Q: The target is a HEAT repeat protein from Shinella: MNRSYWSRPVTFETTTLGVYRTISSTAEAARVLLDDWPVDEGAAWSVAQQKCLVALEGGIDHEEARQAFLKAAEEAGVFVRDS

The starting minibinder is: SEEYIRLLKRLHEIVSQEPPDEEELRRVLEEHRDSRSPALRIERPLWSKLVLEGGPWGVRNARAIAGKAIEMLEQ

Backbone model:
């Protein structure tokens, strides 16, 4: 029911140059990592997927998933404008 | 949930085989296709992508993700 709402949204550049997307939940982050990510390999990407899945099941704070997403963005060269 | 942890352990067992039991993986994912769990909805395409399409790298990642998720949820 609760979408794992983050208190601070994340705005990042998509795989299309100049096009930005804002997400505010762990579920959204997990889908972006899977469906619309410039790489689908890497240690930070793997950790972000792990953290998102665990957070959605209540095993960790959703802020941990948010931070892991930011690290995956840094790893993949995804520009974060507003976080 | 205890049911989710049991599923993760089953998935981890499947992907830890050499080679992974792809038929059993498909069957388990199909059993949970209508789950109302957000994590399970997200996981179905993740496991398919990693194990069925990702080659040795995908399998290694699937093992790590499942193993770490189990560890975190049982803490």
């Amino acid at each position: 029911m609760n979408r794992s709402y983050w208190s601070r949204p994340v705005t990042f550049e998509t795989t299309t140059l100049g096009v930005y997307r804002t997400i505010s939940s762990t579920a959204e982050a997990a889908r972006v990592l899977l469906d619309d990510w410039p790489v689908d390999e890497g240690a930070a990407w793997s950790v972000a997927q792990q953290k998102c899945l665990v957070a959605l099941e209540g095993g960790i704070d959703h802020e941990e998933a948010r931070q892991a997403f930011l690290k995956a963005a840094e790893e993949a060269g995804v520009f974060v404008r507003d976080s | 949930s205890e049911e989710y942890i049991r599923l993760l352990k089953r998935l981890h067992e499947i992907v830890s085989q050499e080679p992974p039991d792809e038929e059993e993986l498909r069957r388990v994912l199909e059993e949970h296709r209508d789950s109302r769990s957000p994590a399970l909805r997200i996981e179905r395409p993740l496991w398919s992508k990693l194990v069925l399409e990702g080659g040795p790298w995908g399998v290694r990642n699937a093992r790590a993700i499942a193993g770490k998720a189990i560890e975190m949820l049982e803490q």

A: Every structure and outcome here is a computer prediction rather than a measurement.

Q: What happens when the binder takes p.Tyr4Val and p.Ile42Phe together?

A: Binder Tyr4, in helix 1, rests against target Glu57, and binder Ile42, in helix 3, against target Ala27. The new design outperforms the start in silico and becomes the incumbent, the basis for further mutations. Val4 still touches target Glu57, while Phe42 reaches target Ala30, Leu53 and Leu56. The ring plausibly covers this nonpolar patch better, though neither mutation can be credited alone.

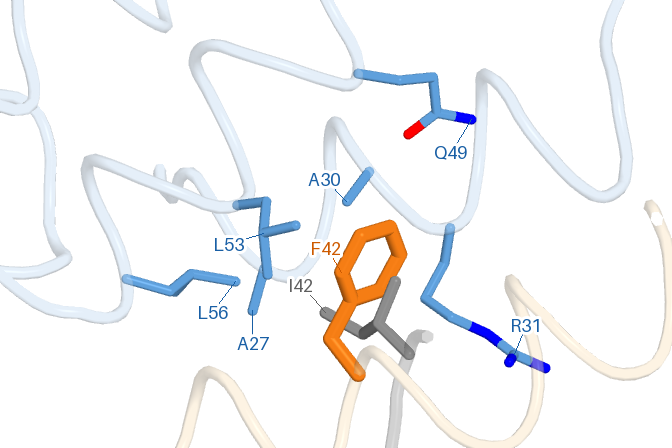
Binder p.Ile42Phe is shown with the old side chain gray, the new one orange, and target Ala27, Ala30, Arg31, Gln49, Leu53 and Leu56 blue. In every panel, a dashed line is a polar contact in that particular model; the text counts only contacts that most of the models share.

Q: What about adding p.Ala39Tyr and p.Lys68Asn?

A: Binder Ala39 touches target Leu56 and Glu57, and binder Lys68, in helix 4, lies against target Gln50. The modelled interaction gets weaker, so both mutations are dropped. Tyr39 trades target Leu56 for Leu53, and Asn68 hydrogen-bonds to target Gln50. Tyrosine may be too bulky here, but the effects are not separated.

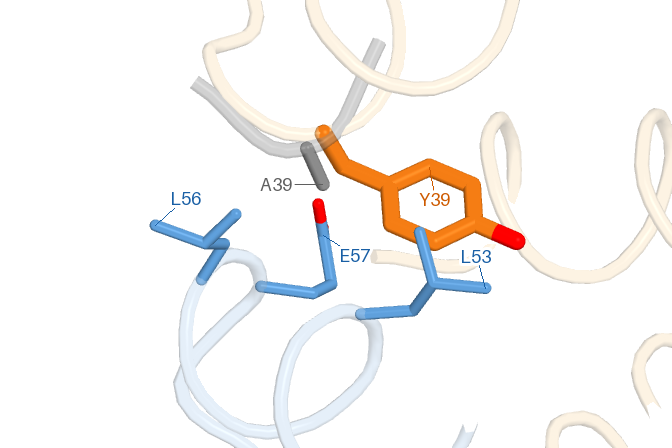
Binder p.Ala39Tyr appears with target Leu53, Leu56 and Glu57.

Q: How does p.Val4Lys fare?

A: Binder Val4 sits against target Glu57. Lysine is predicted to be severely damaging and is rejected. No reliable binding arrangement emerges, so contacts cannot explain why. A positive charge near a glutamate does not guarantee a useful salt bridge.

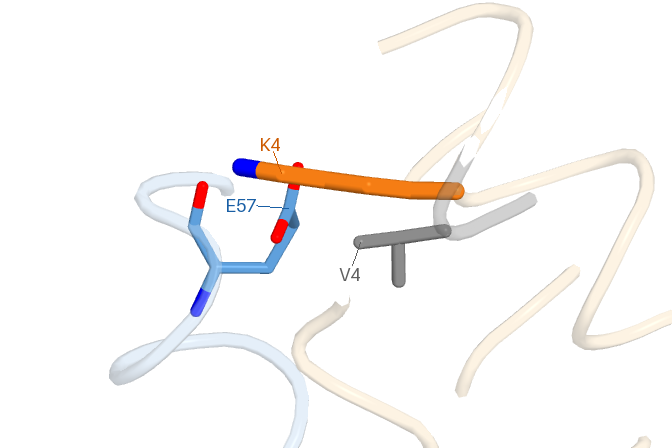
Binder p.Val4Lys is overlaid on the earlier design's pose beside target Glu57.

Q: And p.Pro45Glu with p.Leu73Met?

A: Binder Pro45 touches target Arg31, and binder Leu73 meets target Val54 and Glu57. The pair is predicted to be tolerated, without benefit, so the incumbent stays. Met73 additionally reaches target Leu53, while Glu45 lies near the similarly charged target Asp35. Extra packing and repulsion may cancel, or both may matter little.

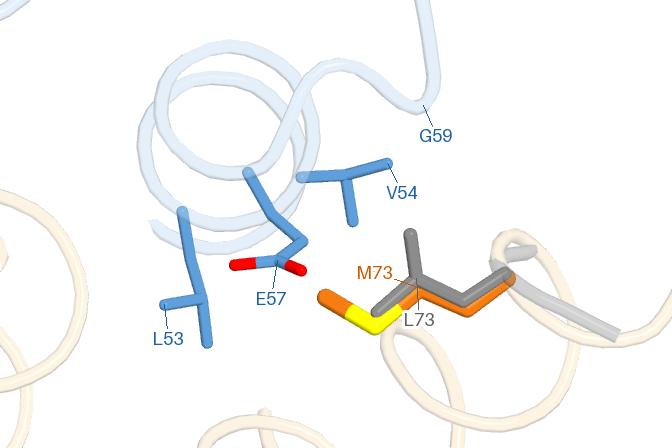
Binder p.Leu73Met is drawn with target Leu53, Val54, Glu57 and Gly59.

Q: What does p.Trp57Arg do?

A: Binder Trp57, in helix 4, leans on Glu41 in a target loop. The mutation is expected to enhance affinity and joins the incumbent. Arg57 forms a salt bridge with that glutamate, suggesting that this acidic spot prefers a complementary charge to an aromatic face.

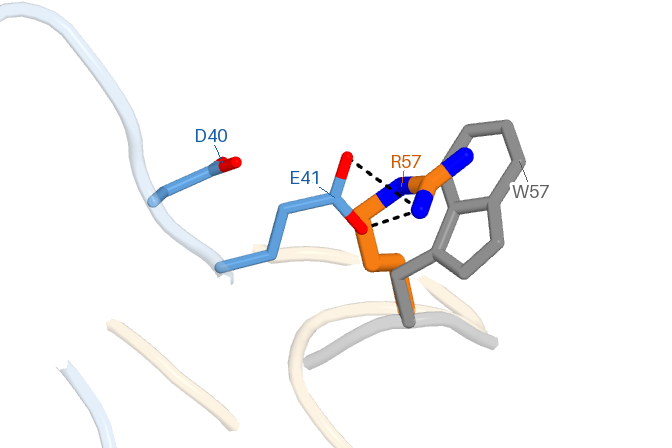
Binder p.Trp57Arg is shown beside target Asp40 and Glu41.

Q: What about p.Asn61His, one turn along?

A: Binder Asn61 hydrogen-bonds to the backbone of target Asp40 and touches target Trp45. This design underperforms in silico and is set aside. His61 contacts target Glu41 and Trp45 but lacks the hydrogen bond, perhaps because its ring cannot place a donor where the amide does.

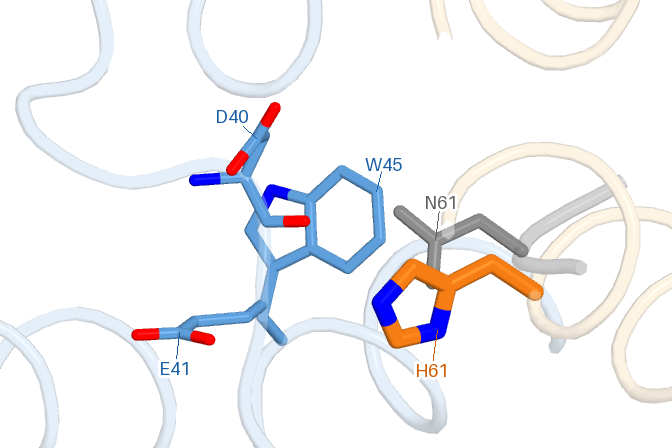
Binder p.Asn61His appears with target Asp40, Glu41 and Trp45.

Q: How does p.Ala39Leu compare with the incumbent?

A: The methyl group of binder Ala39 nestles against target Leu56 and Glu57. Leucine is expected to reduce affinity sharply, so alanine stays. Leu39 touches target Leu53 and Glu57, with a backbone hydrogen bond to the latter, but loses target Leu56. Tyrosine loses that contact too, which suggests that larger side chains do not fit the same space.

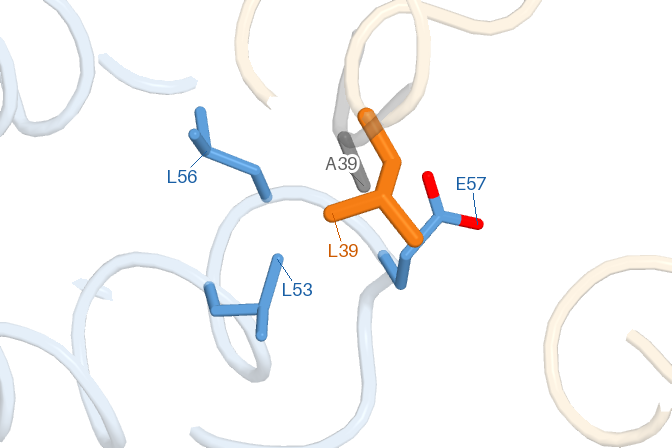
Binder p.Ala39Leu is drawn with target Leu53, Leu56 and Glu57.

Q: What follows from combining p.Lys49Phe and p.Asn61Val?

A: Binder Lys49 touches target Leu34, hydrogen-bonds to its backbone and forms a salt bridge with target Asp35. Binder Asn61 engages target Trp45 and the Asp40 backbone. The modelled interaction gets much weaker, and neither mutation is kept. The binder cannot be placed with confidence. Neither new side chain can make those polar bonds, a plausible cause, though each mutation's share is unknown.

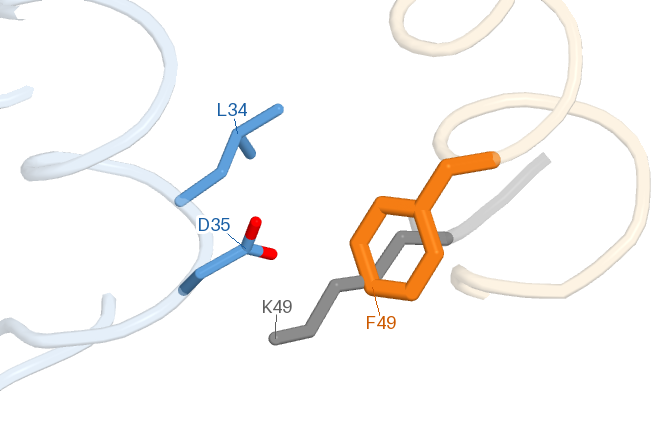
Binder p.Lys49Phe is shown with target Leu34 and Asp35.

Q: What is the prediction for p.Ile65Gly?

A: Binder Ile65, in helix 4, lies across target Trp45, Gln49 and Gln50. Glycine is predicted to be highly damaging and is discarded. The complex has no dependable geometry. Removing the side chain probably takes away packing surface, and glycine may also loosen the helix.

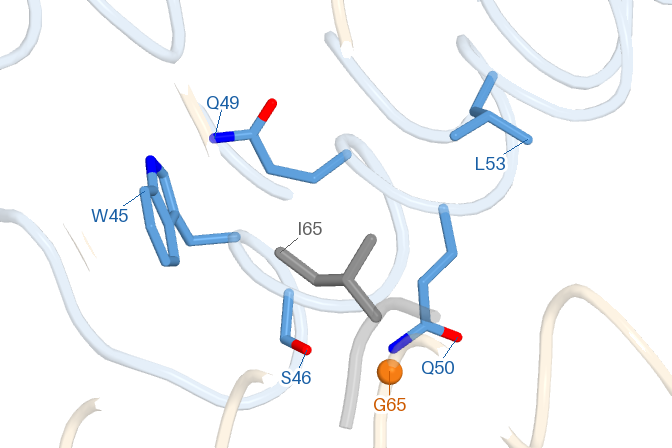
Binder p.Ile65Gly appears with target Trp45, Ser46, Gln49, Gln50 and Leu53.

Q: And p.Ile65Thr?

A: Binder Ile65 again starts against target Trp45, Gln49 and Gln50. In silico, the design underperforms by a wide margin, leaving the incumbent in place. Thr65 retains only target Gln50, and binder Asn61 loses its hydrogen bond to target Asp40. Threonine branches like isoleucine, but seems too short and polar to replace it.

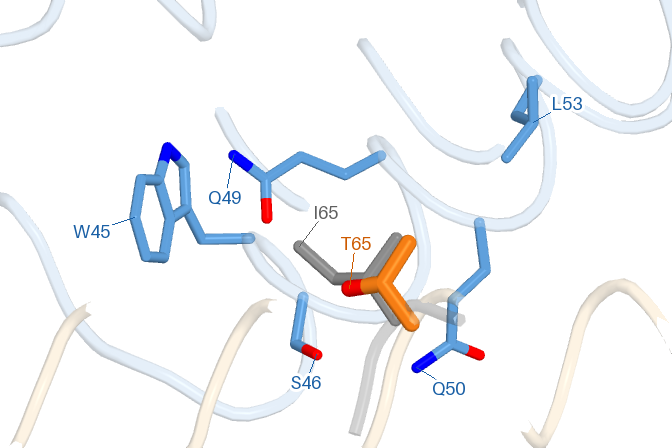
Binder p.Ile65Thr is drawn with target Trp45, Ser46, Gln49, Gln50 and Leu53.

Q: What about its neighbour, with p.Ala64Gln?

A: Binder Ala64 only grazes target Ser46 and Gln50. With glutamine the modelled interaction gets stronger, and this design becomes the incumbent. Gln64 stays just as marginal to those residues, so the contacts do not explain the gain.

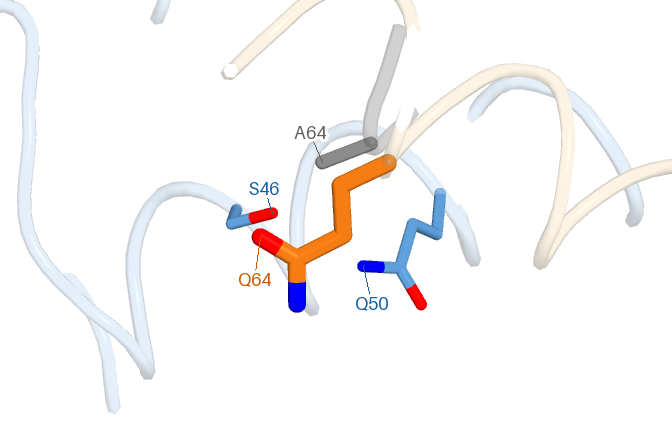
Binder p.Ala64Gln is shown near target Ser46 and Gln50.

Q: How does p.Arg41Gln turn out?

A: Binder Arg41, in helix 3, has no consistent partner on the target. The design performs about as well as the incumbent in silico and is not adopted. Gln41 finds no partner either, which may explain the indifference, although binder Pro38 loses touch with target Leu56.

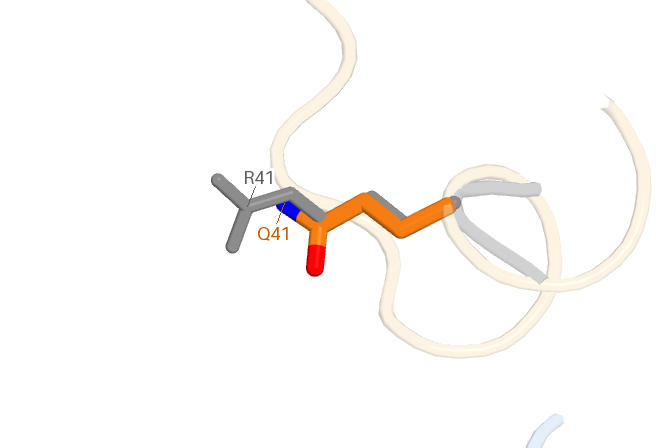
Binder p.Arg41Gln appears with no target residue near enough to draw.

Q: What does p.Glu43Ala change?

A: Binder Glu43 rests on target Leu53. Affinity is expected to stay about level, and the incumbent keeps its glutamate. Ala43 hardly reaches that leucine, while binder Trp47 comes into contact with it. Either the glutamate contributes little or the tryptophan compensates.

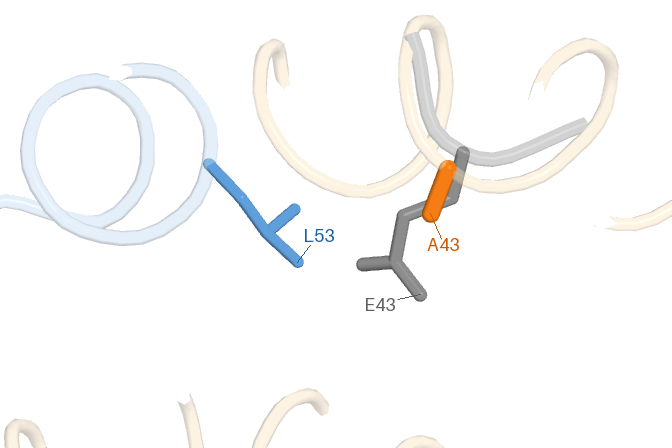
Binder p.Glu43Ala is drawn beside target Leu53.

Q: What happens with p.Ile65Gln?

A: In this incumbent, binder Ile65 presses against target Gln49 and Gln50. The mutation is expected to reduce affinity greatly and is rejected. Gln65 touches target Ser46 instead, and binder Ala39 and Ala69 lose target Leu56 and Leu53, respectively. Taken with glycine and threonine, this suggests that the position needs nonpolar bulk, which can lie along the methylene groups of the target's glutamines.

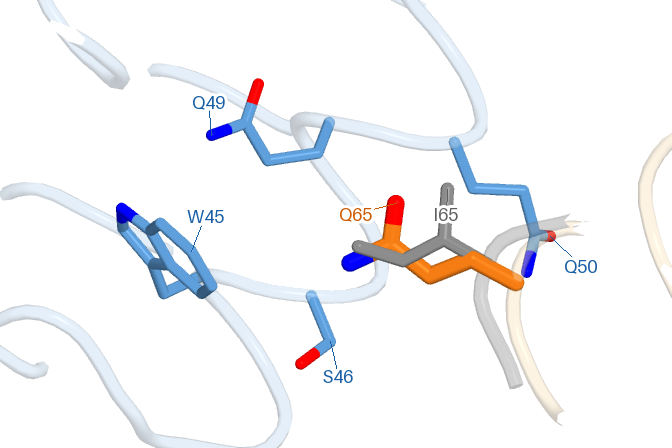
Binder p.Ile65Gln is shown with target Trp45, Ser46, Gln49 and Gln50.

Q: And p.Val4Leu together with p.Leu46Ser?

A: Binder Val4 contacts target Glu57, and binder Leu46 contacts target Leu34. This combination is predicted to be very damaging, so the incumbent stands. There is no trustworthy placement to inspect. Serine may remove useful hydrophobic packing, or leucine may fit poorly at position 4, and the pair cannot distinguish these explanations.

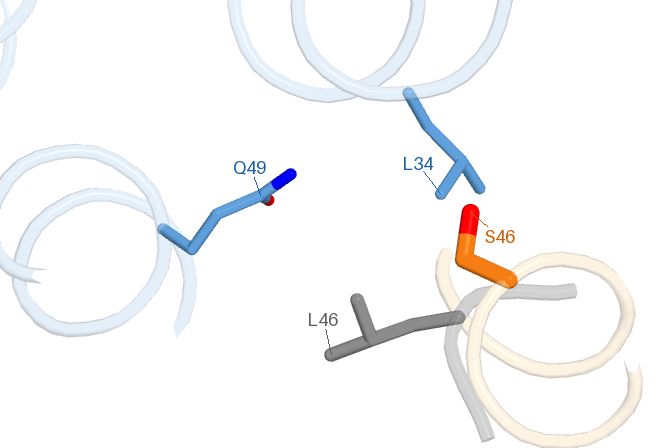
Binder p.Leu46Ser is overlaid on the earlier design's pose with target Leu34 and Gln49.

Q: How does p.Trp47Phe fare?

A: Binder Trp47, in helix 3, just brushes target Leu53. Phenylalanine is predicted to be advantageous and enters the incumbent. Phe47 also makes little direct contact, but binder Phe42 and Leu46 now meet target Gln49. Meanwhile, binder Pro38, Lys49 and Ala69 lose packing against target Leu56, Leu34 and Leu53, respectively. The benefit may be indirect, with the smaller ring letting helix 3 settle differently.

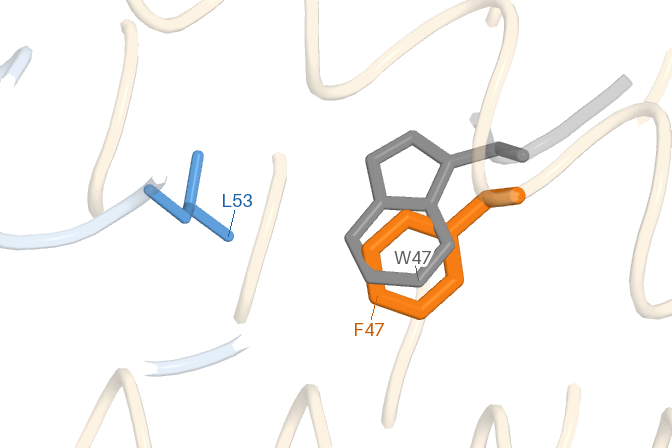
Binder p.Trp47Phe appears beside target Leu53.

Q: What about p.Leu8Pro?

A: Binder Leu8, in helix 1, touches target Leu53. The modelled interaction becomes far weaker, and leucine is retained. Pro8 has no lasting target contact, and binder Glu43 ends up near the like charge of target Glu57. Proline lacks the backbone hydrogen that a helix uses for bonding, so distortion probably compounds the lost packing.

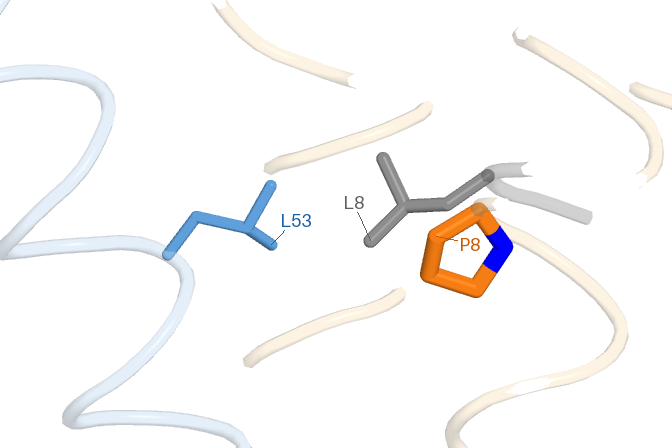
Binder p.Leu8Pro is drawn with target Leu53.

Q: What is the effect of p.Phe42Ser?

A: Binder Phe42 spans target Ala30, Gln49, Leu53 and Leu56. The serine design underperforms in silico and is not kept. Ser42 only skims target Ala30, Leu53 and Leu56, supporting the idea that this patch favors a large hydrophobic side chain.

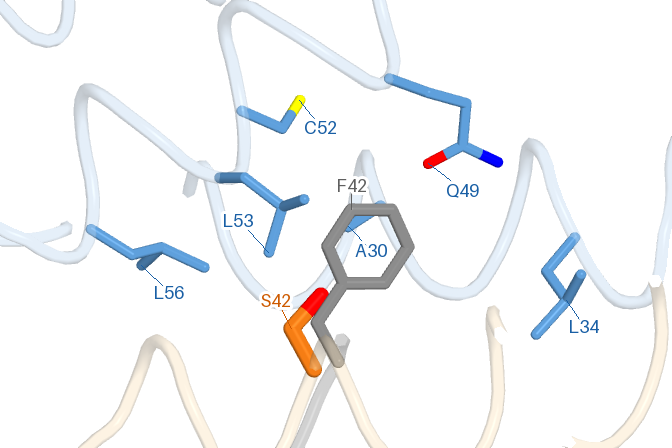
Binder p.Phe42Ser is shown with target Ala30, Leu34, Gln49, Cys52, Leu53 and Leu56.

Q: Which design ranks highest overall?

A: The one carrying p.Tyr4Val, p.Ile42Phe, p.Trp47Phe, p.Trp57Arg and p.Ala64Gln. It far outperforms the start in silico, and its interface is predicted with confidence.

Its sequence is: SEEVIRLLKRLHEIVSQEPPDEEELRRVLEEHRDSRSPALRFERPLFSKLVLEGGPRGVRNARQIAGKAIEMLEQ

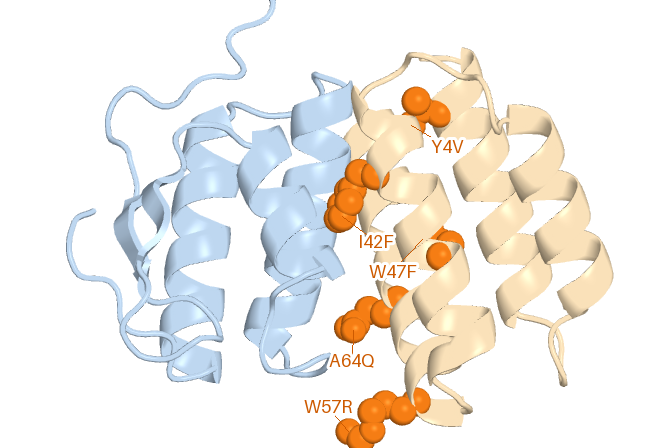
The whole final complex has the target in pale blue and the binder in pale orange, with side chains that differ from the start as orange spheres.

Q: What does this target want from a binder?

A: The predictions favor nonpolar packing from binder helices 3 and 4 against the target helix that carries Gln49, Gln50, Leu53 and Leu56. On the binder, that means a large hydrophobic residue such as Phe42, a small one such as Ala39, and the aliphatic bulk of Ile65, supported by Leu8 in an intact helix 1.

Around this core, they favor matched polar groups: binder Arg57 opposite target Glu41, and asparagine over histidine at binder position 61, beside target Trp45. Binder Leu46 and Lys49 seem worth keeping, though that evidence comes only from paired mutations. Binder Phe47 and Gln64 are preferred despite scant direct contact, while positions 41 and 43 tolerate the replacements tried.

The predictions argue against giving the binder bulk at 39, serine at 42, glycine or polar side chains at 65, lysine at 4, or proline at 8.